# Design review: a nanobody against a Rhodobacterales DUF1428 protein

The starting design was a nanobody (VHH) that set all three CDR loops against a DUF1428 domain-containing protein from Rhodobacterales.

Target sequence: MSYFQIAIIPVPTAQKEAYLRVSTGMAPFFKEFGALQVFEGWGAFVPPGEVTSLPMAVQLGPDETVVTSFIEWPDMASAEACMTAMETDERIAALGDMPFDGKRMIFGTFETLLKA

Starting binder: EVQLVESGGGVVQPGRSLRLSCAASGFKVNLHIMHWVRQAPGKGLEWIGNIYNSENIEYNPSLKSLVTISRDDSTNTLYLQMNSLRAEDTAIYYCARGPFVLFGGYEDDDEILSWGKGTLVTVSS

A model of the two together, with the target as the first chain:
């Protein structure tokens, strides 16, 4: 039984390259902690919604794009260890500032119910 | 071990400027929300501002025109620039470490994980 983490992030559209650089630097770190899959998605079609939506959930600004980060883990302990280690890791710090407002990022961990 | 050591305090004449430093160890300042807070004699804590990154700096509205927060990641140091100092700016100034910057919605942004020892600024003629 695996788990996966999803983040939904409001990233300034002009910062796409910066986002890719940071996420490229972070991916080996996730793999060291046992991540089974890592991918990052740049919003292609993200409806604005009426009652709720991904843009509403992250308070998306006019010059921002909705980004998703997906990380699959073999167990919760691996995911938790990675999250904790990231907070003080010098390699993560060396990537510089995250090119987005971390306060509006939303995040969750899910038990895998189906993988086809 | 996490440590925050403020410096640059002292006696200064009204109208002058002063820059305080906060040397951090045991963690990297760009990975955490960092705060400046002060406490005037006989008063409670007054929040000055915080920095998430170079593009996201927030200030107490009553102090915004008088202070600037900055950070030097290469020296792991937080700064507070204060201008046009007045007698009411006399206080102990603290830097403080907040939560990890990537988990803002996951943790309380006002939570303080670590405090510095403080540095005294006295504004007097």

Residues are numbered sequentially along each chain, without an antibody scheme. All structures and binding effects here were computed rather than measured, and may be mistaken.

CDR1 lay along the largely helical target stretch from Glu87 to Ala93. CDR2 met target Asp97 and Lys103, with framework Arg71 forming a salt bridge to that aspartate. CDR3 covered a hydrophobic patch that included target Met83, Met86, Met98 and Phe100.

## Contacts across the three loops

Trial 1 introduced Lys28Tyr + Asn56Tyr, and predicted binding improved. Binder Tyr28 kept the lysine's contacts with target Glu90 and Ala93 and added Thr88 and Asp89. Binder Tyr56 rested against target Phe100 and Asp101, which the asparagine had only grazed. The broad rings plausibly covered more surface, outweighing a lost hydrogen bond from binder His32 to the target backbone. Both replacements were carried forward.

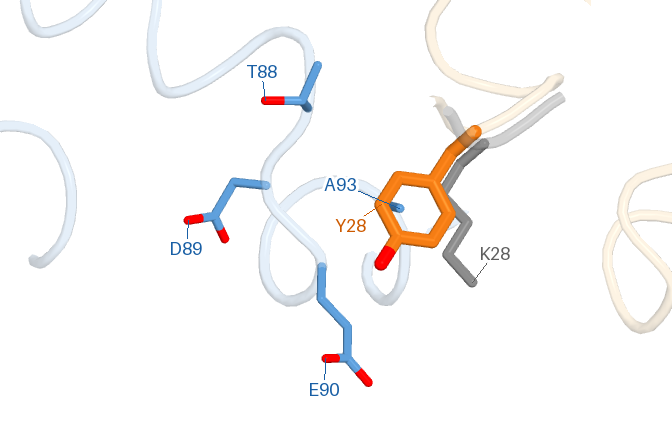
Lys28Tyr is shown with the old side chain gray, the new one orange, and target Thr88, Asp89, Glu90 and Ala93 blue. Here and below, any dashes link polar atoms that lie close in one sampled model; the description keeps to bonds found in a majority of the models.

For trial 2, Glu58Leu + Phe100Ile, the prediction was a large loss in affinity. Binder Leu58 still touched target Lys103 but could not form the glutamate's salt bridge. Binder Ile100 met target Met86 and Glu87, as the phenylalanine had. Losing either the charge or the ring could have been responsible.

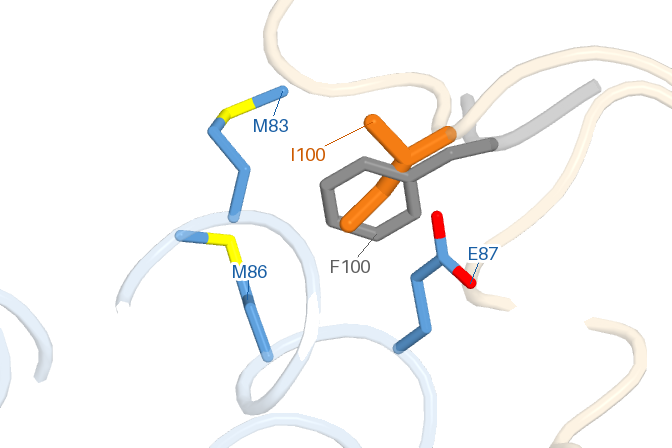
Binder Phe100Ile is shown beside target Met83, Met86 and Glu87.

With Tyr28Asn + Tyr56His, trial 3 was predicted to underperform the best design so far. Binder Asn28 reached only target Ala93, while binder His56 kept target Asp101 but lost target Phe100. Hydrogen bonds gained elsewhere apparently did not make up for the reduced packing.

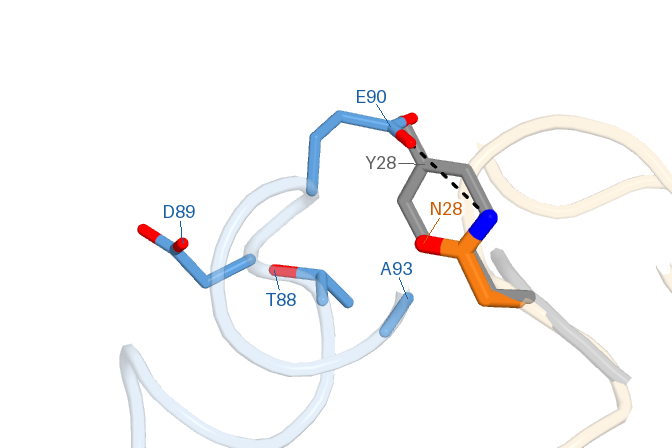
Tyr28Asn is shown with target Thr88, Asp89, Glu90 and Ala93.

## CDR1 and CDR2 along the target backbone

Trial 4 made Tyr52Arg + Ser54Lys, and the computed outcome was an improvement. Binder position 52 gave up a hydrogen bond to the backbone of target Gly102 and now lay against both Gly102 and Lys103. Binder position 54 still bonded to target Asp97, now through its own backbone. Added positive charge may have suited target Asp97 and Asp101, although no new salt bridge appeared. The pair was kept.

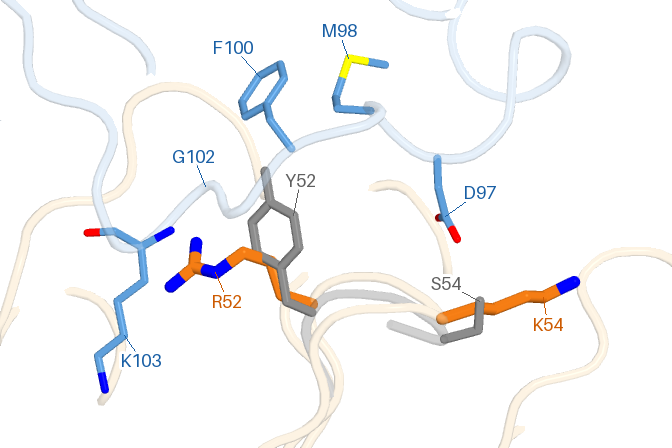
Tyr52Arg + Ser54Lys is shown with target Asp97, Gly102 and Lys103.

Trial 5, Asn30Ser + Asn53Arg, read as a steep drop in predicted affinity. Binder Ser30 lost the asparagine's hydrogen bond to the backbone of target Ala93. Binder Arg53 kept a bond to the backbone of target Met98 and added one to target Phe100, but binder Tyr56 lost contact with that phenylalanine. Serine may have been too short, or arginine may have crowded its neighbor.

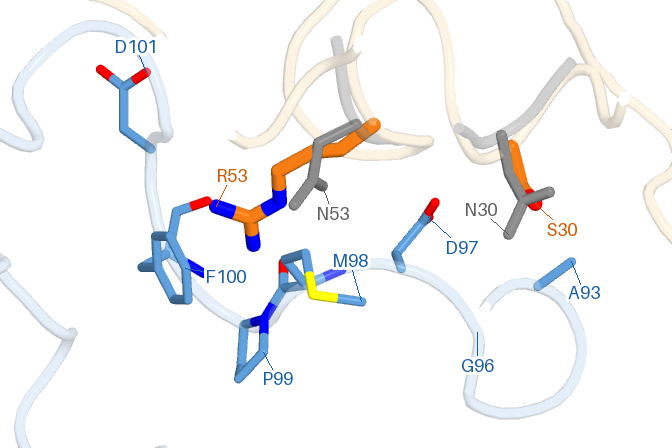
Asn30Ser + Asn53Arg is shown with target Ala93, Asp97, Met98 and Phe100.

Carrying Tyr28His + Asn30Lys, the trial 6 binder was predicted to fall far below the best design so far. Binder His28 gained a hydrogen bond to target Glu90 but left Thr88. Binder Lys30 bonded to the target backbone at Leu95 as well as Ala93, while binder Lys54 lost its bond to target Asp97. These contacts did not readily explain so large a decline.

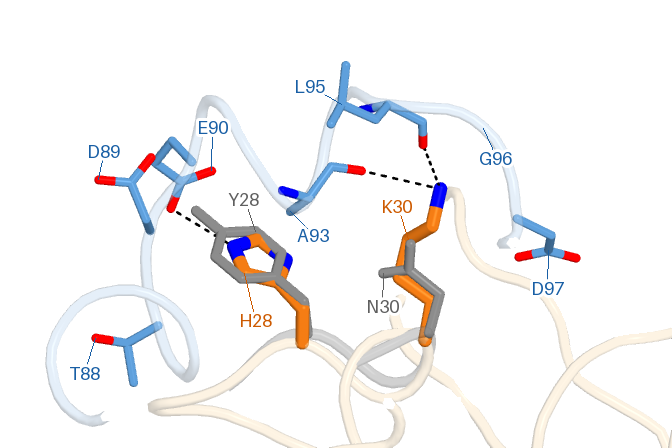
Tyr28His + Asn30Lys is shown with target Thr88, Glu90, Ala93 and Leu95.

## CDR2, CDR3 and their margins

Trial 7 introduced Glu55Lys, with essentially no change in predicted binding. The glutamate had no stable target contact, and the lysine only brushed target Gln15, probably too little for the charge reversal to matter. It was not kept.

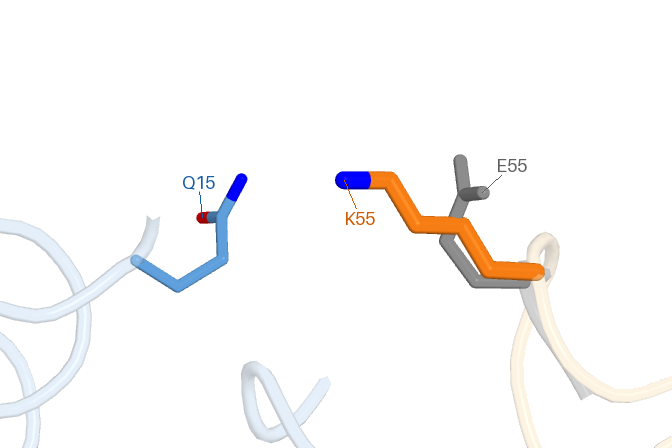
Glu55Lys is shown near target Gln15.

For trial 8, Asn53Arg + Phe100Lys, a large loss in affinity was expected. Binder Lys100 formed a salt bridge with target Glu87 but gave up the ring's hydrophobic contact with Met86. Binder Arg53 again settled against target Phe100, and binder Tyr56 lost both of its target contacts. This echo of trial 5 suggested competition for space, though Arg53 was never tested alone.

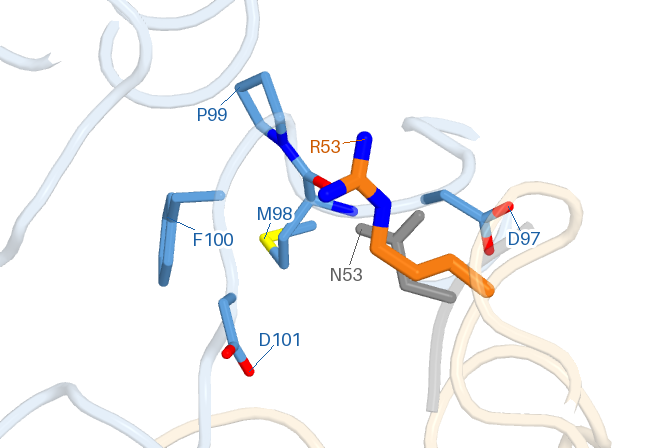
Asn53Arg is shown with target Asp97, Met98, Phe100 and Asp101.

With Ile112Pro, trial 9 was predicted to perform like the best design so far. Neither residue held a lasting target contact. Binder Arg52 gained a salt bridge to target Asp101 but also sat near the positive target Lys103, effects that may have cancelled. Isoleucine stayed.

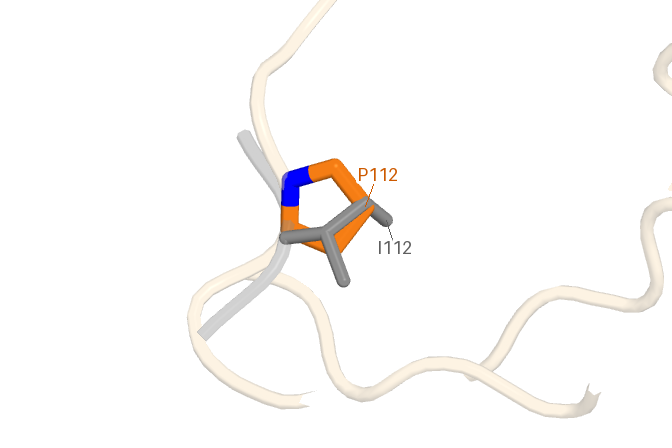
Ile112Pro is shown with no target residue close enough to draw.

## Facing target Asp101 and the Thr88–Ala93 stretch

Trial 10 made Tyr56Lys, and predicted binding declined. The lysine formed a salt bridge with target Asp101 in place of the ring's packing against target Phe100 and Asp101. This site therefore seemed to value aromatic surface over a complementary charge.

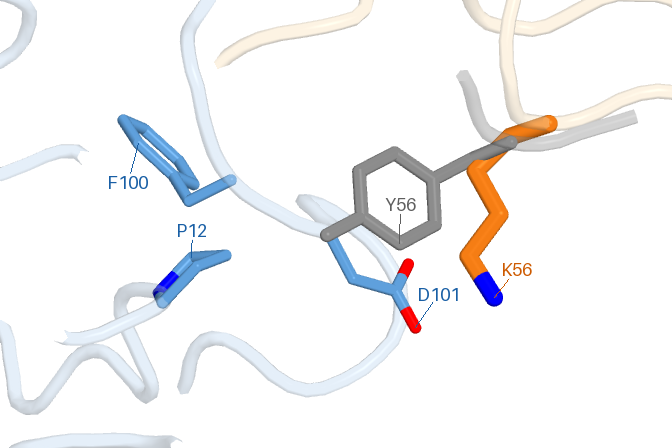
Tyr56Lys is shown with target Pro12, Phe100 and Asp101.

Trial 11, Tyr28Arg + Leu102Phe, came out as a loss in computed affinity. Binder Arg28 lost target Thr88 and formed no salt bridge with Glu90. Binder Phe102 kept target Met98 and added Met86, but its own effect could not be separated from the loss of the tyrosine.

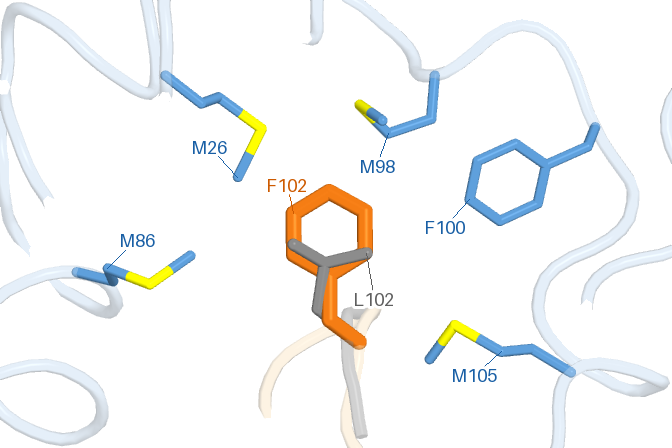
Leu102Phe is shown among target Met26, Met86, Met98, Phe100 and Met105.

With Tyr28Asn alone, trial 12 was predicted to trail the best design so far. The tyrosine had spanned target Thr88, Glu90 and Ala93, whereas asparagine touched only Ala93. This supported the inference that the ring's reach mattered.

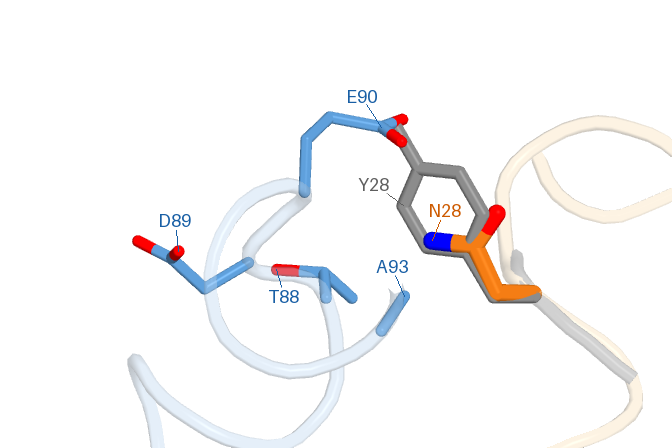
Tyr28Asn is shown beside target Thr88, Asp89, Glu90 and Ala93.

Trial 13 introduced Tyr56Pro, and modelled binding weakened. Proline left target Phe100 and Asp101 and found no other partner. It may also have constrained the loop, but lost packing was the feature it shared with lysine.

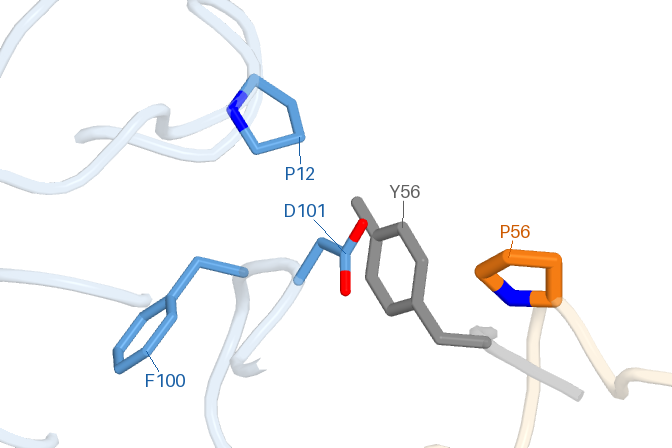
Tyr56Pro is shown with target Pro12, Phe100 and Asp101.

For trial 14, Leu31Thr + Arg52Leu, the prediction was lower affinity. Binder Thr31 traded contact with target Ile92 for a hydrogen bond to the backbone of target Glu87. Binder Leu52 still met target Gly102 and Lys103, but carried no charge. Reduced hydrophobic contact or lost attraction to nearby acidic residues could each have contributed.

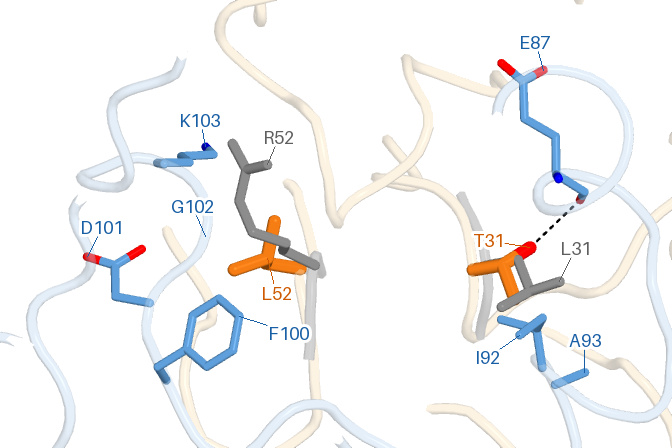
Leu31Thr + Arg52Leu is shown with target Glu87, Ile92, Gly102 and Lys103.

## Target Glu87 and the methionine patch

With Glu107Tyr, trial 15 was predicted to outperform the best design so far. The glutamate had no stable partner and, in the starting design, had sat near the like-charged target Glu87. Tyrosine lay against that residue and hydrogen-bonded to it, plausibly turning an unfavorable neighbor into a useful one. Elsewhere, binder Arg52 paired with target Asp101 and binder Phe103 reached target Met105, while binder Glu58 lost its salt bridge. The replacement was carried forward.

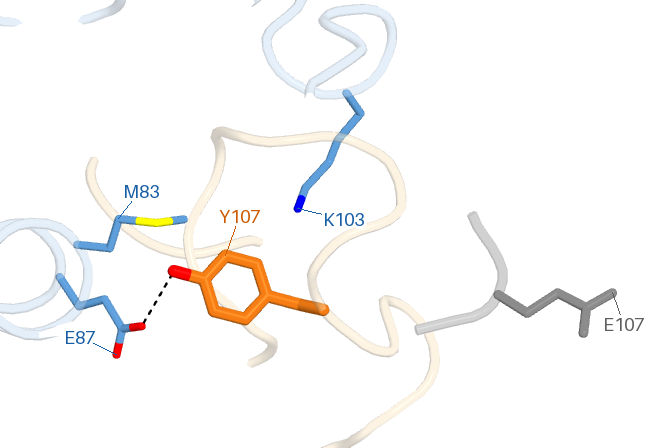
Glu107Tyr is shown with target Met83, Glu87 and Lys103, the old binder laid onto the new pose.

Trial 16 made Asn30Ala + Phe100Val, and predicted binding fell sharply. Binder Ala30 lost the hydrogen bond to the backbone of target Ala93. Binder Val100 kept target Glu87 but lost Met86 and a backbone hydrogen bond to target Lys103. Both smaller side chains probably lacked the necessary reach, though their shares of the loss were unknown.

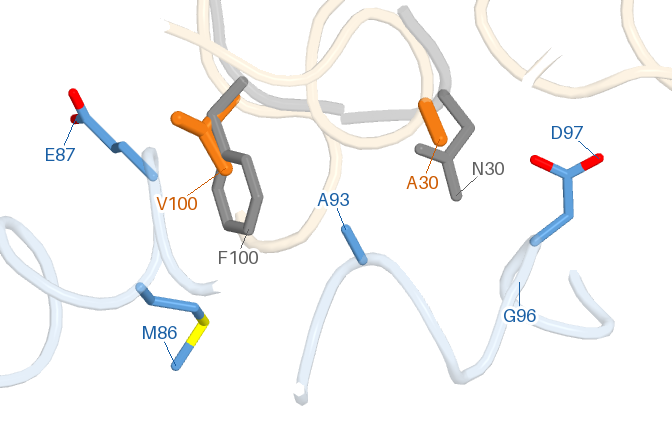
Asn30Ala + Phe100Val is shown with target Met86, Glu87, Ala93 and Asp97.

Trial 17, Phe103Leu + Gly104Glu, read as a loss in predicted affinity. Binder Phe103 had touched target Met83, Met86, Met105 and Phe107, whereas leucine kept only Met83. Backbone-to-backbone hydrogen bonds to target Gly102 and Met105 also disappeared, although binder Glu104 bonded to the backbone of target Lys103. Close seating of the loop may have depended on the ring, the flexible glycine, or both.

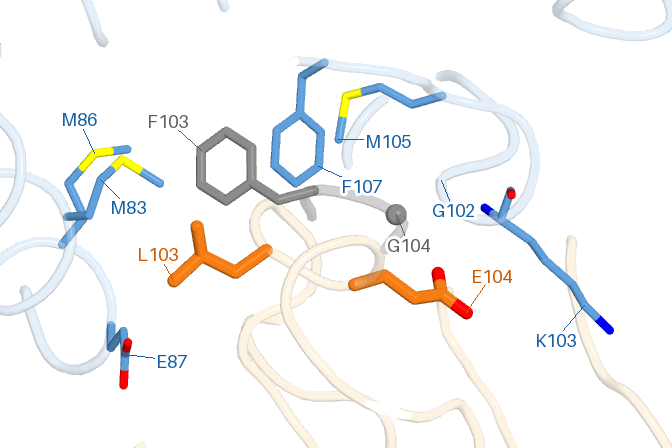
Phe103Leu + Gly104Glu is shown with target Met83, Met86, Gly102, Lys103, Met105 and Phe107.

## The whole interface

The best design overall came from trial 15 and carried Lys28Tyr + Tyr52Arg + Ser54Lys + Asn56Tyr + Glu107Tyr. It was predicted to bind far better than the start, with a confidently modelled interface.

Final binder: EVQLVESGGGVVQPGRSLRLSCAASGFYVNLHIMHWVRQAPGKGLEWIGNIRNKEYIEYNPSLKSLVTISRDDSTNTLYLQMNSLRAEDTAIYYCARGPFVLFGGYYDDDEILSWGKGTLVTVSS

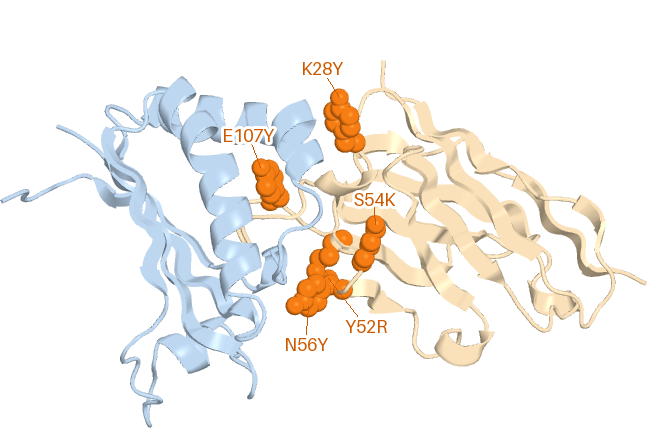
The final complex is shown with the target pale blue, the binder pale orange, and side chains that differ from the start as orange spheres.

The predictions favored broad aromatic contacts. Single replacements gave the clearest support to three binder tyrosines: Tyr28 across target Thr88, Glu90 and Ala93, Tyr56 against target Phe100 and Asp101, and Tyr107 at target Glu87.

Other preferences rested on paired replacements and were less certain. In the binder, they favored positive Arg52 and Lys54 together, hydrophobic Leu31, and compact hydrogen-bonding asparagines at 30 and 53. They also favored keeping binder Phe100 and Phe103 over the target's methionines, with Gly104 against its backbone. Every trial that altered binder position 30, 53 or 100 brought a large predicted loss, whereas the replacements at 55 and 112 made little difference.

Above all, the predictions argued against shrinking the contacting rings or trading them for charged side chains, even where the exchange offered a new salt bridge.